Side-chain changes in a helical minibinder against a CopC family protein

A proline in a surface loop, flanked by an aspartate and a glutamine, marks the site studied here. The target is a copper resistance CopC family protein from Alphaproteobacteria, possibly a single domain of it, and the binder is a 63-residue design with two helices joined by a loop. Nothing was tested at the bench: all structures and effects on binding are a model's predictions.

Target sequence: MFNRLVPIAAIVTLATVSAAQAHTQLVSANPAPNSTVATAPGVYVLTFNERVLPRFVTLEVTGPGGAALHVADITVDPQNPARISAPVHGGGQPGVYRVAWTAAGSDMHRMSGSYTFTVRP

Starting binder sequence: SQREQQEYYEEQLAAMRRQQRYLRGYPGDPGNRRAALRLARRLYRAALRQYRQLLRELRRQQQ

Backbone model:
């Protein structure tokens, strides 16, 4: 009788970023990147690795079929200035949603990124 | 500067009031609307507290 530990190949796609500078990067979000949710929230929350300047923050949300969703005013959390929130209208349709963001920290260097999530009731 | 901080909070408070107004008319799921309104109101109250604290500090410095 032998006990074999199956190595869990944690497929962590390490995005080894060659940019070693302290640039603004997305750390987490609700809805989360690559997640599946039953319904999309009325307010999207994105958290960055550093405080962000609200004047440089943009958010675009595209739903299934390429439809642009309405994103209302974006605000910075007064208790955590690395966190933003924005109301987003739409998100009742099942399918893949894409979130595209821009942000900048105190050095005013603008960064951008995108992620998807899926709505499946 | 404190003037820049005052302007920052005033802009944020205005945006948060607009967020709440938008969410009251939100036609989506009632549970999502309630959760979104709770978050928006919490953020507004937090910003308002920080703004009032700044105004108190500015008045103290004028004495």
């Amino acid at each position: 009788m032998f006990n074999r530990l199956v190595p869990i190949a944690a497929i962590v796609t390490l995005a080894t970023v060659s940019a070693a500078q302290a640039h603004t990067q997305l750390v987490s979000a609700n809805p989360a990147p690559n997640s599946t949710v039953a319904t999309a929230p009325g307010v999207y929350v994105l958290t960055f690795n550093e405080r962000v300047l609200p004047r440089f923050v943009t958010l675009e949300v595209t739903g299934p079929g390429g439809a642009a969703l309405h994103v209302a005013d974006i605000t910075v959390d007064p208790q955590n200035p690395a966190r933003i929130s924005a109301p987003v209208h739409g998100g009742g349709q099942p399918g893949v949603y894409r979130v595209a963001w821009t942000a900048a920290g105190s050095d005013m260097h603008r960064m951008s990124g995108s992620y998807t999530f899926t709505v499946r009731p | 500067s404190q003037r820049e901080q005052q302007e920052y909070y005033e802009e944020q408070l205005a945006a948060m009031r607009r967020q709440q107004r938008y969410l009251r008319g939100y036609p989506g799921d009632p549970g999502n609307r309630r959760a979104a309104l709770r978050l928006a109101r919490r953020l507004y109250r937090a910003a308002l507290r920080q703004y009032r604290q700044l105004l108190r500090e500015l008045r103290r410095q004028q004495q």

The binder's first helix runs past the target's Pro54, Asp73, Thr75, Pro87 and His89. Its second helix extends from the target's Thr39 and Val43 to the loop holding Asp77, Pro78 and Gln79. Each round alters the best design so far, called the parent, and is compared with it.

Round 1. The change A47I is expected to reduce affinity. In the parent, Ala47 of the second helix rests against the target's Pro78. The variant cannot be placed on the target with confidence, so its contacts are unknown, but a branched isoleucine may be too bulky for this spot. The starting design remains the parent.

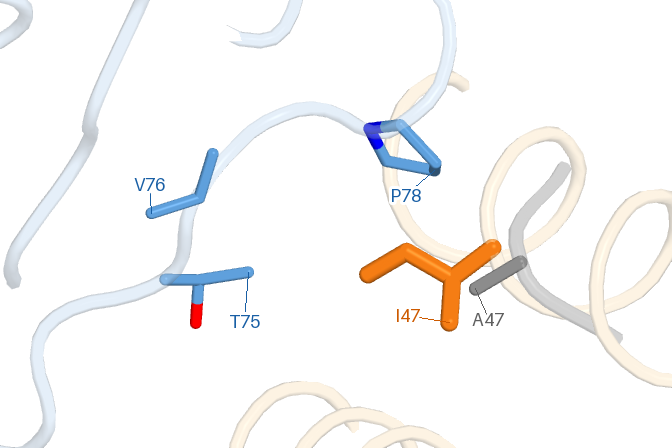
A47I beside the target's Thr75, Val76 and Pro78, with the old side chain in gray, the new one in orange and target residues in blue. Each close-up shows one of several predicted models, with close polar atoms joined by dashes; the text follows the consensus of the predictions, so the two can differ.

Round 2. L43N is expected to enhance affinity greatly. Leu43, in the second helix, lay against the target's Asp77, whereas asparagine touches both Asp77 and Pro78. A polar amide is plausibly a better neighbor for a carboxylate than leucine is. The binder's Arg42 also gains a salt bridge to Asp77, and its Tyr26 a hydrogen bond to the backbone of the target's Ala40, although the binder's Asn32 loses its own bond there. This variant becomes the parent.

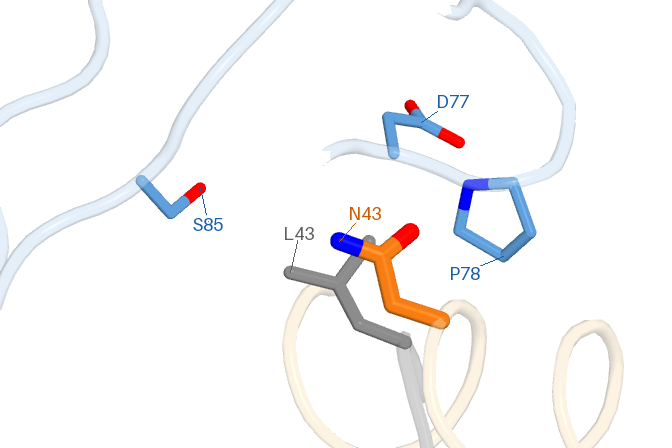
L43N with the target's Asp77, Pro78 and Ser85.

Round 3. Together, R42A and A46G are expected to reduce affinity sharply. On the second helix, Arg42 paired with the target's Asp77 and hydrogen-bonded to Gln79, despite the like charge of the target's Arg83 nearby. The binder's Ala46 touched Pro78 and Gln79. No reliable complex emerges. Both changes strip away side-chain atoms facing this loop, and either could be responsible.

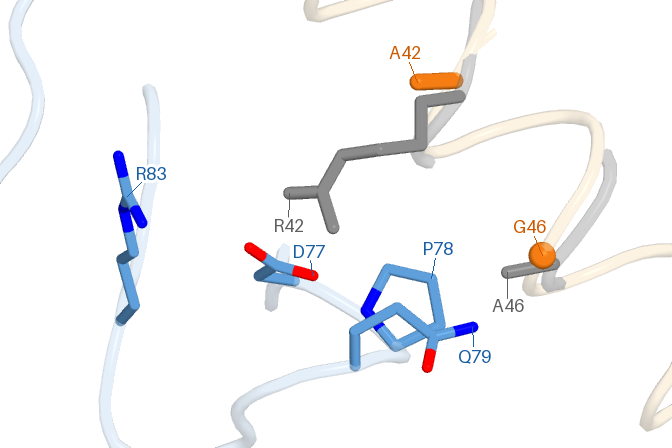
R42A and A46G with the target's Asp77, Pro78, Gln79 and Arg83.

Round 4. A large drop in affinity is expected from M16I with Y26S. Met16, in the first helix, lay across the target's Thr75 and Pro78. Tyr26, in the binder's loop, covered the target's Pro41 and Gly42 and hydrogen-bonded to the backbone of Ala40 and Gly42. The variant's position is uncertain. Isoleucine lacks methionine's flexible reach and serine is far shorter than tyrosine, but their effects cannot be separated.

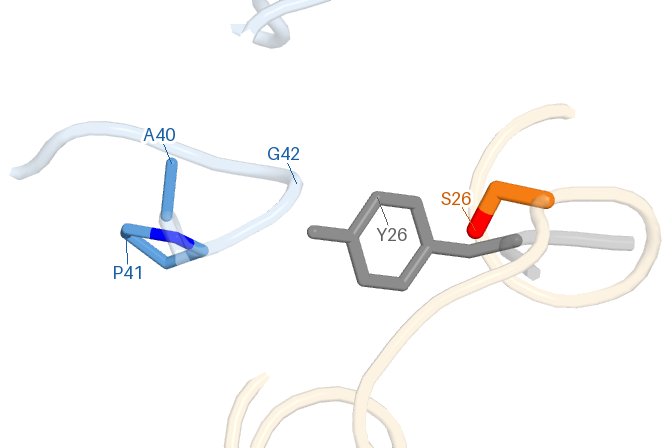
Y26S, with the variant laid onto the parent's pose, near the target's Ala40, Pro41 and Gly42.

Round 5. The pair M16Q and N32A is expected to reduce affinity markedly. Glutamine puts a polar group where methionine met the target's Thr75 and Pro78, and alanine removes the hydrogen bond from the binder's Asn32, in the second helix, to the target's Thr39. With no dependable model of the complex, neither change can be singled out.

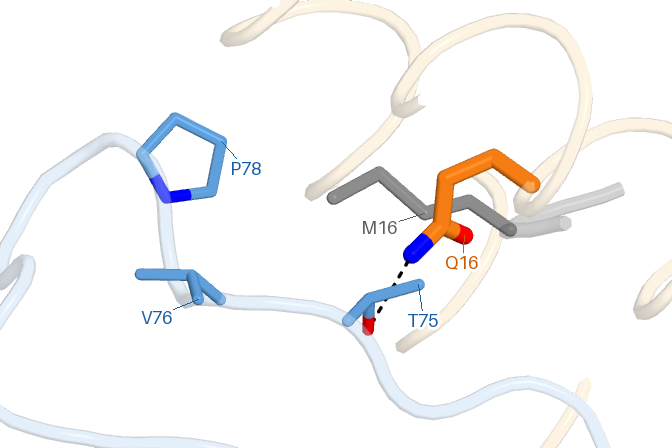
M16Q with the target's Thr75, Val76 and Pro78.

Round 6. Y26K is expected to reduce affinity. Lysine keeps no lasting contact with the target, giving up tyrosine's hold on the stretch from Ala40 to Gly42, and the binder's Tyr22 also leaves Gly42. A flexible, charged chain seems to find no partner here, and small gains along the first helix apparently do not compensate.

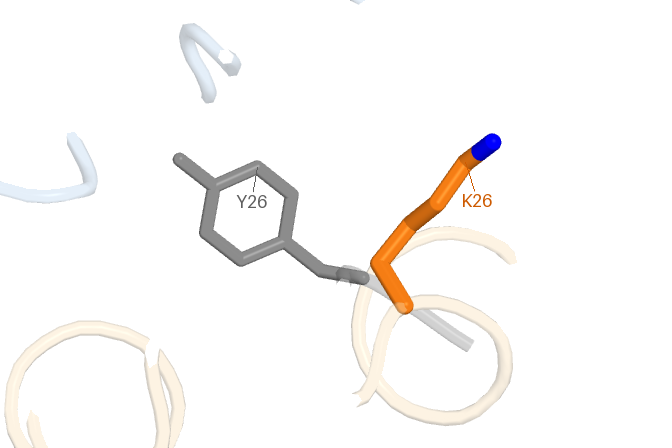
Y26K, with the parent laid onto the new pose and no target residue close enough to be drawn.

Round 7. With A47P, a steep fall in affinity is expected. Alanine sat against the target's Pro78, and the variant has no trustworthy placement. Proline lacks a backbone amide hydrogen and tends to bend helices, so it may distort the part of the second helix that meets this loop.

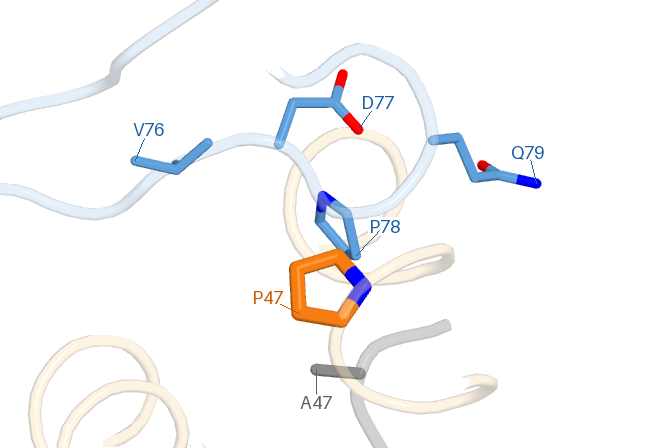
A47P, with the variant laid onto the parent's pose, near the target's Val76, Asp77, Pro78 and Gln79.

Round 8. Combining L23G with R42K is expected to reduce affinity substantially. Glycine in the first helix abandons leucine's nonpolar contact with the target's Val43. Lysine keeps the positive charge of Arg42 but only grazes the target's Gln79, with no salt bridge to Asp77. The binder's Asn43 also slips off Asp77. Charge alone seems insufficient to preserve the pairing, although the missing leucine may contribute as much to the decline.

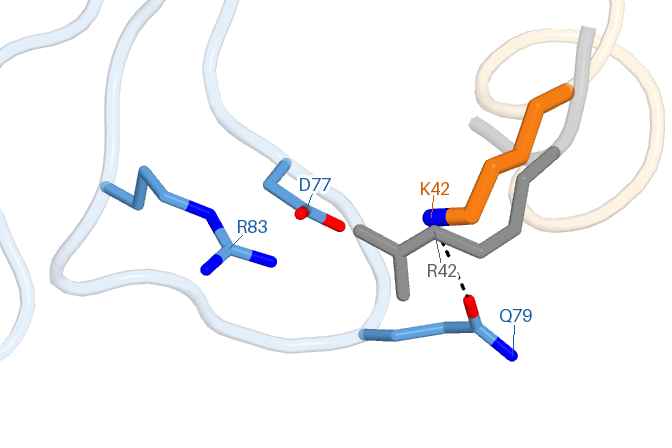
R42K with the target's Asp77, Gln79 and Arg83.

Round 9. Y8R is expected to lower affinity. Early in the first helix, the ring of Tyr8 leaned on the target's Pro54, a common pairing of aromatic and proline rings. Arginine makes no persistent contact in its place, which suggests that this edge of the site suits a ring better than a long, charged chain.

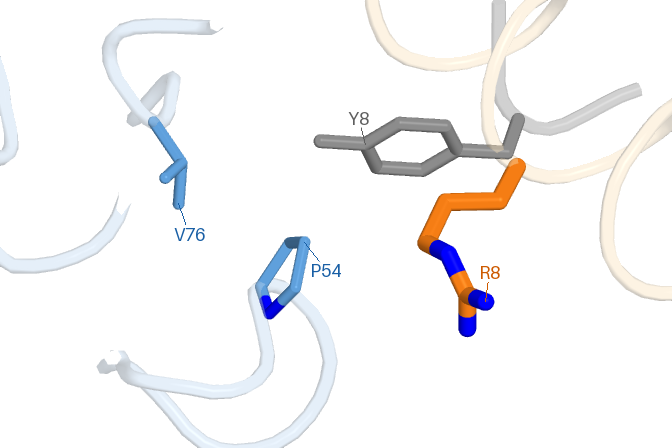
Y8R with the target's Pro54 and Val76.

Round 10. Affinity is expected to decline with Y22T and Q50Y. Tyr22, in the first helix, spanned the target's Gly42, Pro87 and His89 and hydrogen-bonded to the backbone of Val88, whereas threonine reaches only His89. In the second helix, Tyr50 touches the target's Pro78 but lacks the hydrogen bond that glutamine made to its backbone. Either loss could explain the result.

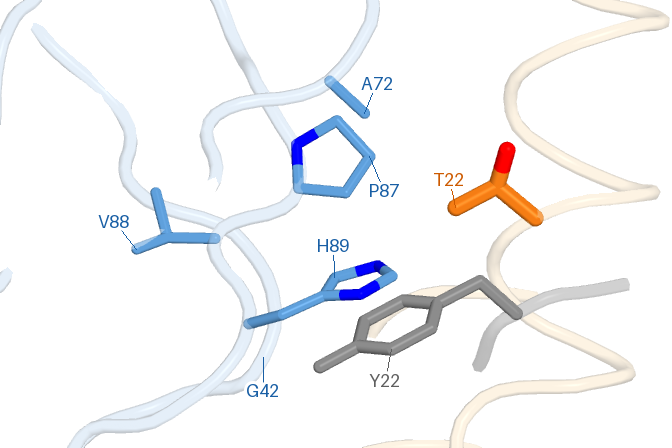
Y22T with the target's Gly42, Ala72, Pro87, Val88 and His89.

Round 11. Y26T and A46V together are expected to enhance affinity greatly. Thr26 gives up tyrosine's contacts with the target's Ala40, Pro41 and Gly42 and lies against His89 instead. Val46 meets the target's Pro78 and Gln79 as alanine did, probably with more nonpolar surface. The binder's Arg18 and Gln19 settle against the target's Asp73, and its Arg42 is no longer close to the target's Arg83, while its Tyr22 leaves Gly42 and His89. Neither change was tried alone, so the credit belongs to the pair, which joins L43N in the new parent.

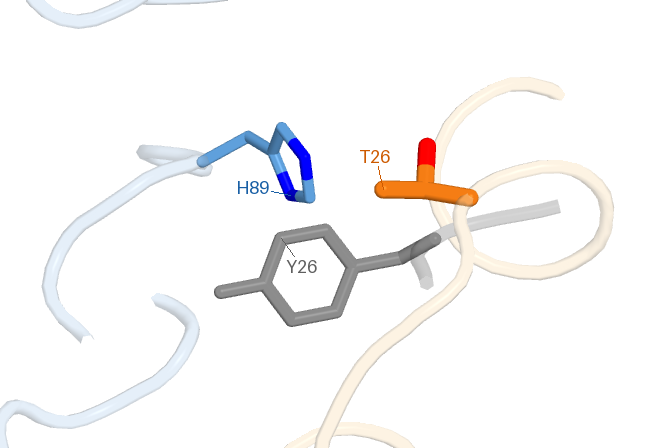
Y26T, with the parent laid onto the new pose, beside the target's His89.

Round 12. A15F with V46Y is expected to reduce affinity severely. Ala15, in the first helix, only brushed the target's Asp73 and Thr75, while Val46 fitted against Pro78 and Gln79. The model finds no convincing arrangement for the variant. An aromatic ring at either position may crowd the interface.

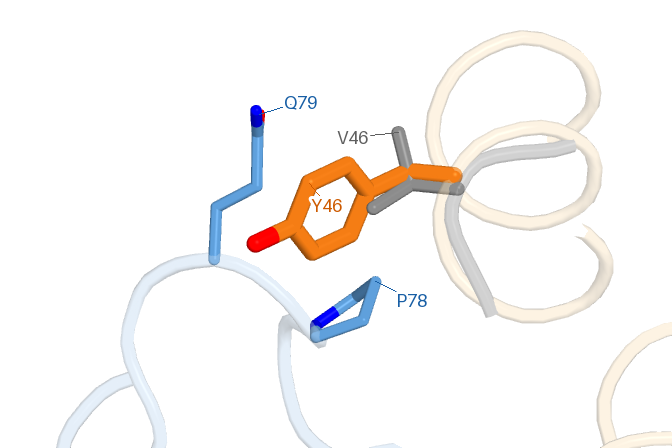
V46Y, with the variant laid onto the parent's pose, near the target's Pro78 and Gln79.

Round 13. A large loss of affinity is expected for A15Q with A36V. Both changes enlarge an alanine that faces the target, Ala15 near Asp73 and Thr75, and Ala36 of the second helix against the target's Val43. Lack of room is a reasonable guess, but the complex is too uncertain to show it.

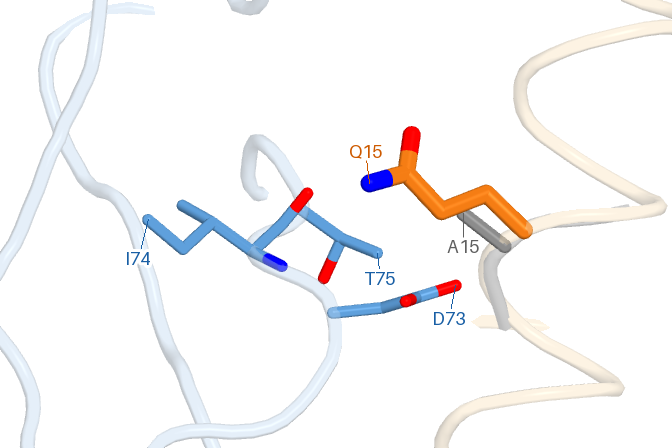
A15Q, with the variant laid onto the parent's pose, near the target's Asp73, Ile74 and Thr75.

Round 14. R18K and V46N are jointly expected to reduce affinity considerably. In the first helix, Lys18 keeps the salt bridge to the target's Asp73 but loses arginine's close packing there, and the binder's Gln19 loses its own packing against that residue. Asn46 still touches the target's Pro78 and Gln79 and adds a hydrogen bond to Gln79. These modest shifts do not readily explain so large a decline, and the extra bond is evidently no guarantee of improvement.

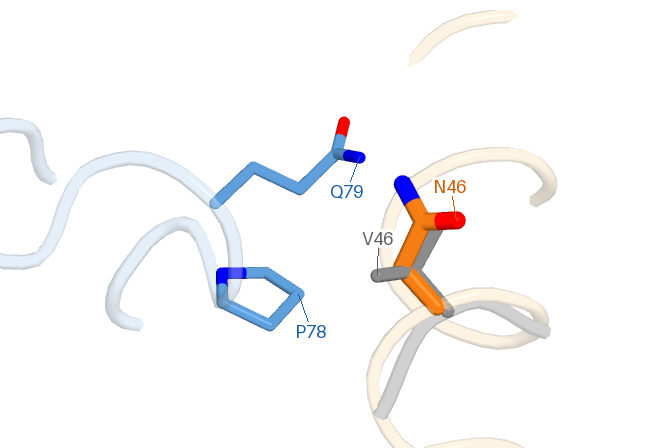
V46N with the target's Pro78 and Gln79.

Round 15. Y8W with A15V is expected to weaken affinity greatly. Tryptophan enlarges the ring that met the target's Pro54, and valine adds branching where alanine skimmed Asp73 and Thr75. No credible binding arrangement results. This fits the idea that space at binder position 15 is limited, though tryptophan could also be at fault.

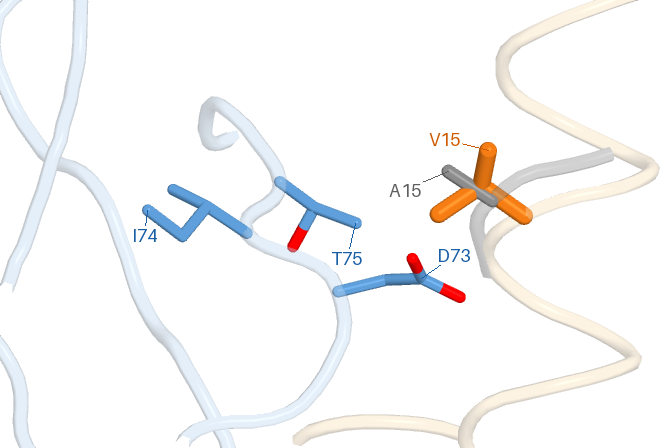
A15V with the target's Asp73, Ile74 and Thr75.

Round 16. N32A with A36G is expected to enhance affinity. Asn32, which in this parent hydrogen-bonded to the backbone of the target's Ala40, gives way to an alanine resting on Pro41. Gly36 makes only glancing contact with the target's Val43, where alanine sat snugly. The binder's Tyr22 regains the target's His89, and the backbone of its Pro27 forms a hydrogen bond to that histidine, so the smaller residues may let the binder's loop settle better. N32A also appeared in round 5, which points suspicion there toward M16Q, although the parent differed. Both changes are carried forward.

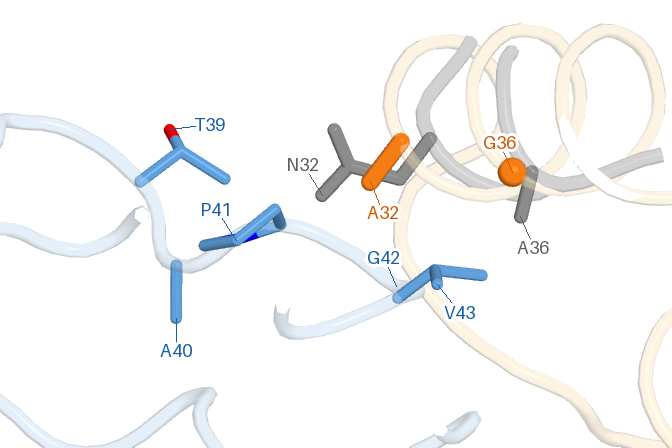
N32A and A36G with the target's Thr39, Ala40, Pro41, Gly42 and Val43.

Round 17. A pronounced reduction in affinity is expected from A47Y with Q50E. Tyr47 keeps alanine's contact with the target's Pro78, reaches Val76 and hydrogen-bonds to its backbone. Glu50, however, drops away from the target, plausibly because a carboxylate cannot donate glutamine's hydrogen bond to the Pro78 backbone. The binder's Tyr22 also loses a hydrogen bond to the target's His70. The cost may come from that lost glutamine, from bulk at position 47, or from both.

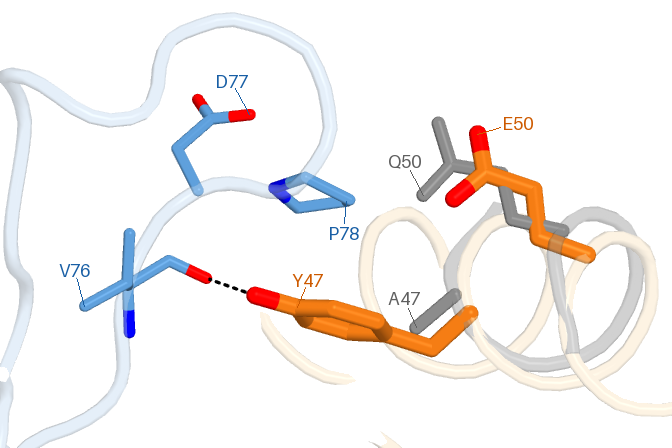
A47Y and Q50E with the target's Val76, Asp77 and Pro78.

Round 18. A15M and M16L together are expected to reduce affinity strongly. In the parent, Ala15 sits against the target's Asp73 and Met16 against Thr75. The variant cannot be positioned reliably. A longer chain at 15 or a branched one at 16 could spoil the fit of the first helix.

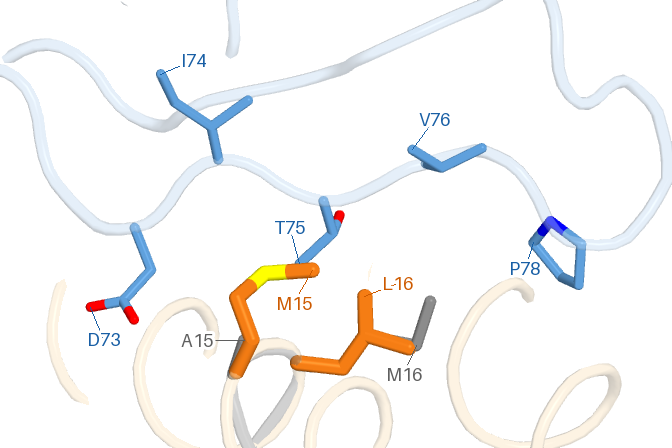
A15M and M16L, with the variant laid onto the parent's pose, along the target's Asp73 to Val76 and Pro78.

The best design overall comes from round 16 and carries Y26T, N32A, A36G, L43N and A46V. Its interface is modelled with confidence, and it is expected to bind far more tightly than the starting design.

Final binder sequence: SQREQQEYYEEQLAAMRRQQRYLRGTPGDPGARRAGLRLARRNYRVALRQYRQLLRELRRQQQ

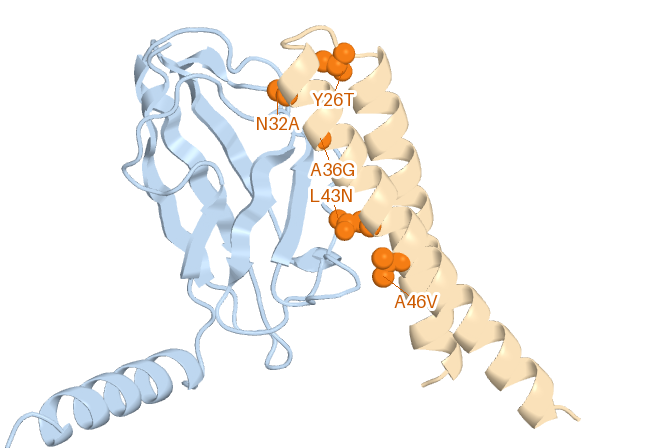
The final complex, with the target in pale blue, the binder in pale orange and side chains that differ from the start as orange spheres.

Around the target's Asp77, Pro78 and Gln79, the predictions favor a binder with arginine at 42 for the salt bridge, polar asparagine at 43, compact valine at 46, alanine at 47 and glutamine at 50 to bond to the backbone. Near the target's Asp73 and Thr75, they favor alanine at 15, methionine at 16 and arginine at 18. The binder's Gln12 and Gln19, never varied, add backbone hydrogen bonds here. Tyrosines at 8 and 22 cover the target's Pro54 and its Pro87 and His89, respectively, while leucine at 23 meets its Val43. Threonine at 26 beside His89 and small residues at 32 and 36 complete the fit.

The predictions disfavor isoleucine or proline at binder position 47, and the long positive side chains tried at 8 and 26. Less certainly, because the changes came in pairs, they argue against enlarging Ala15, replacing Met16, exchanging Arg18 or Arg42 for lysine, putting an aromatic ring at 46 or 47, and giving up the hydrogen bond from Gln50.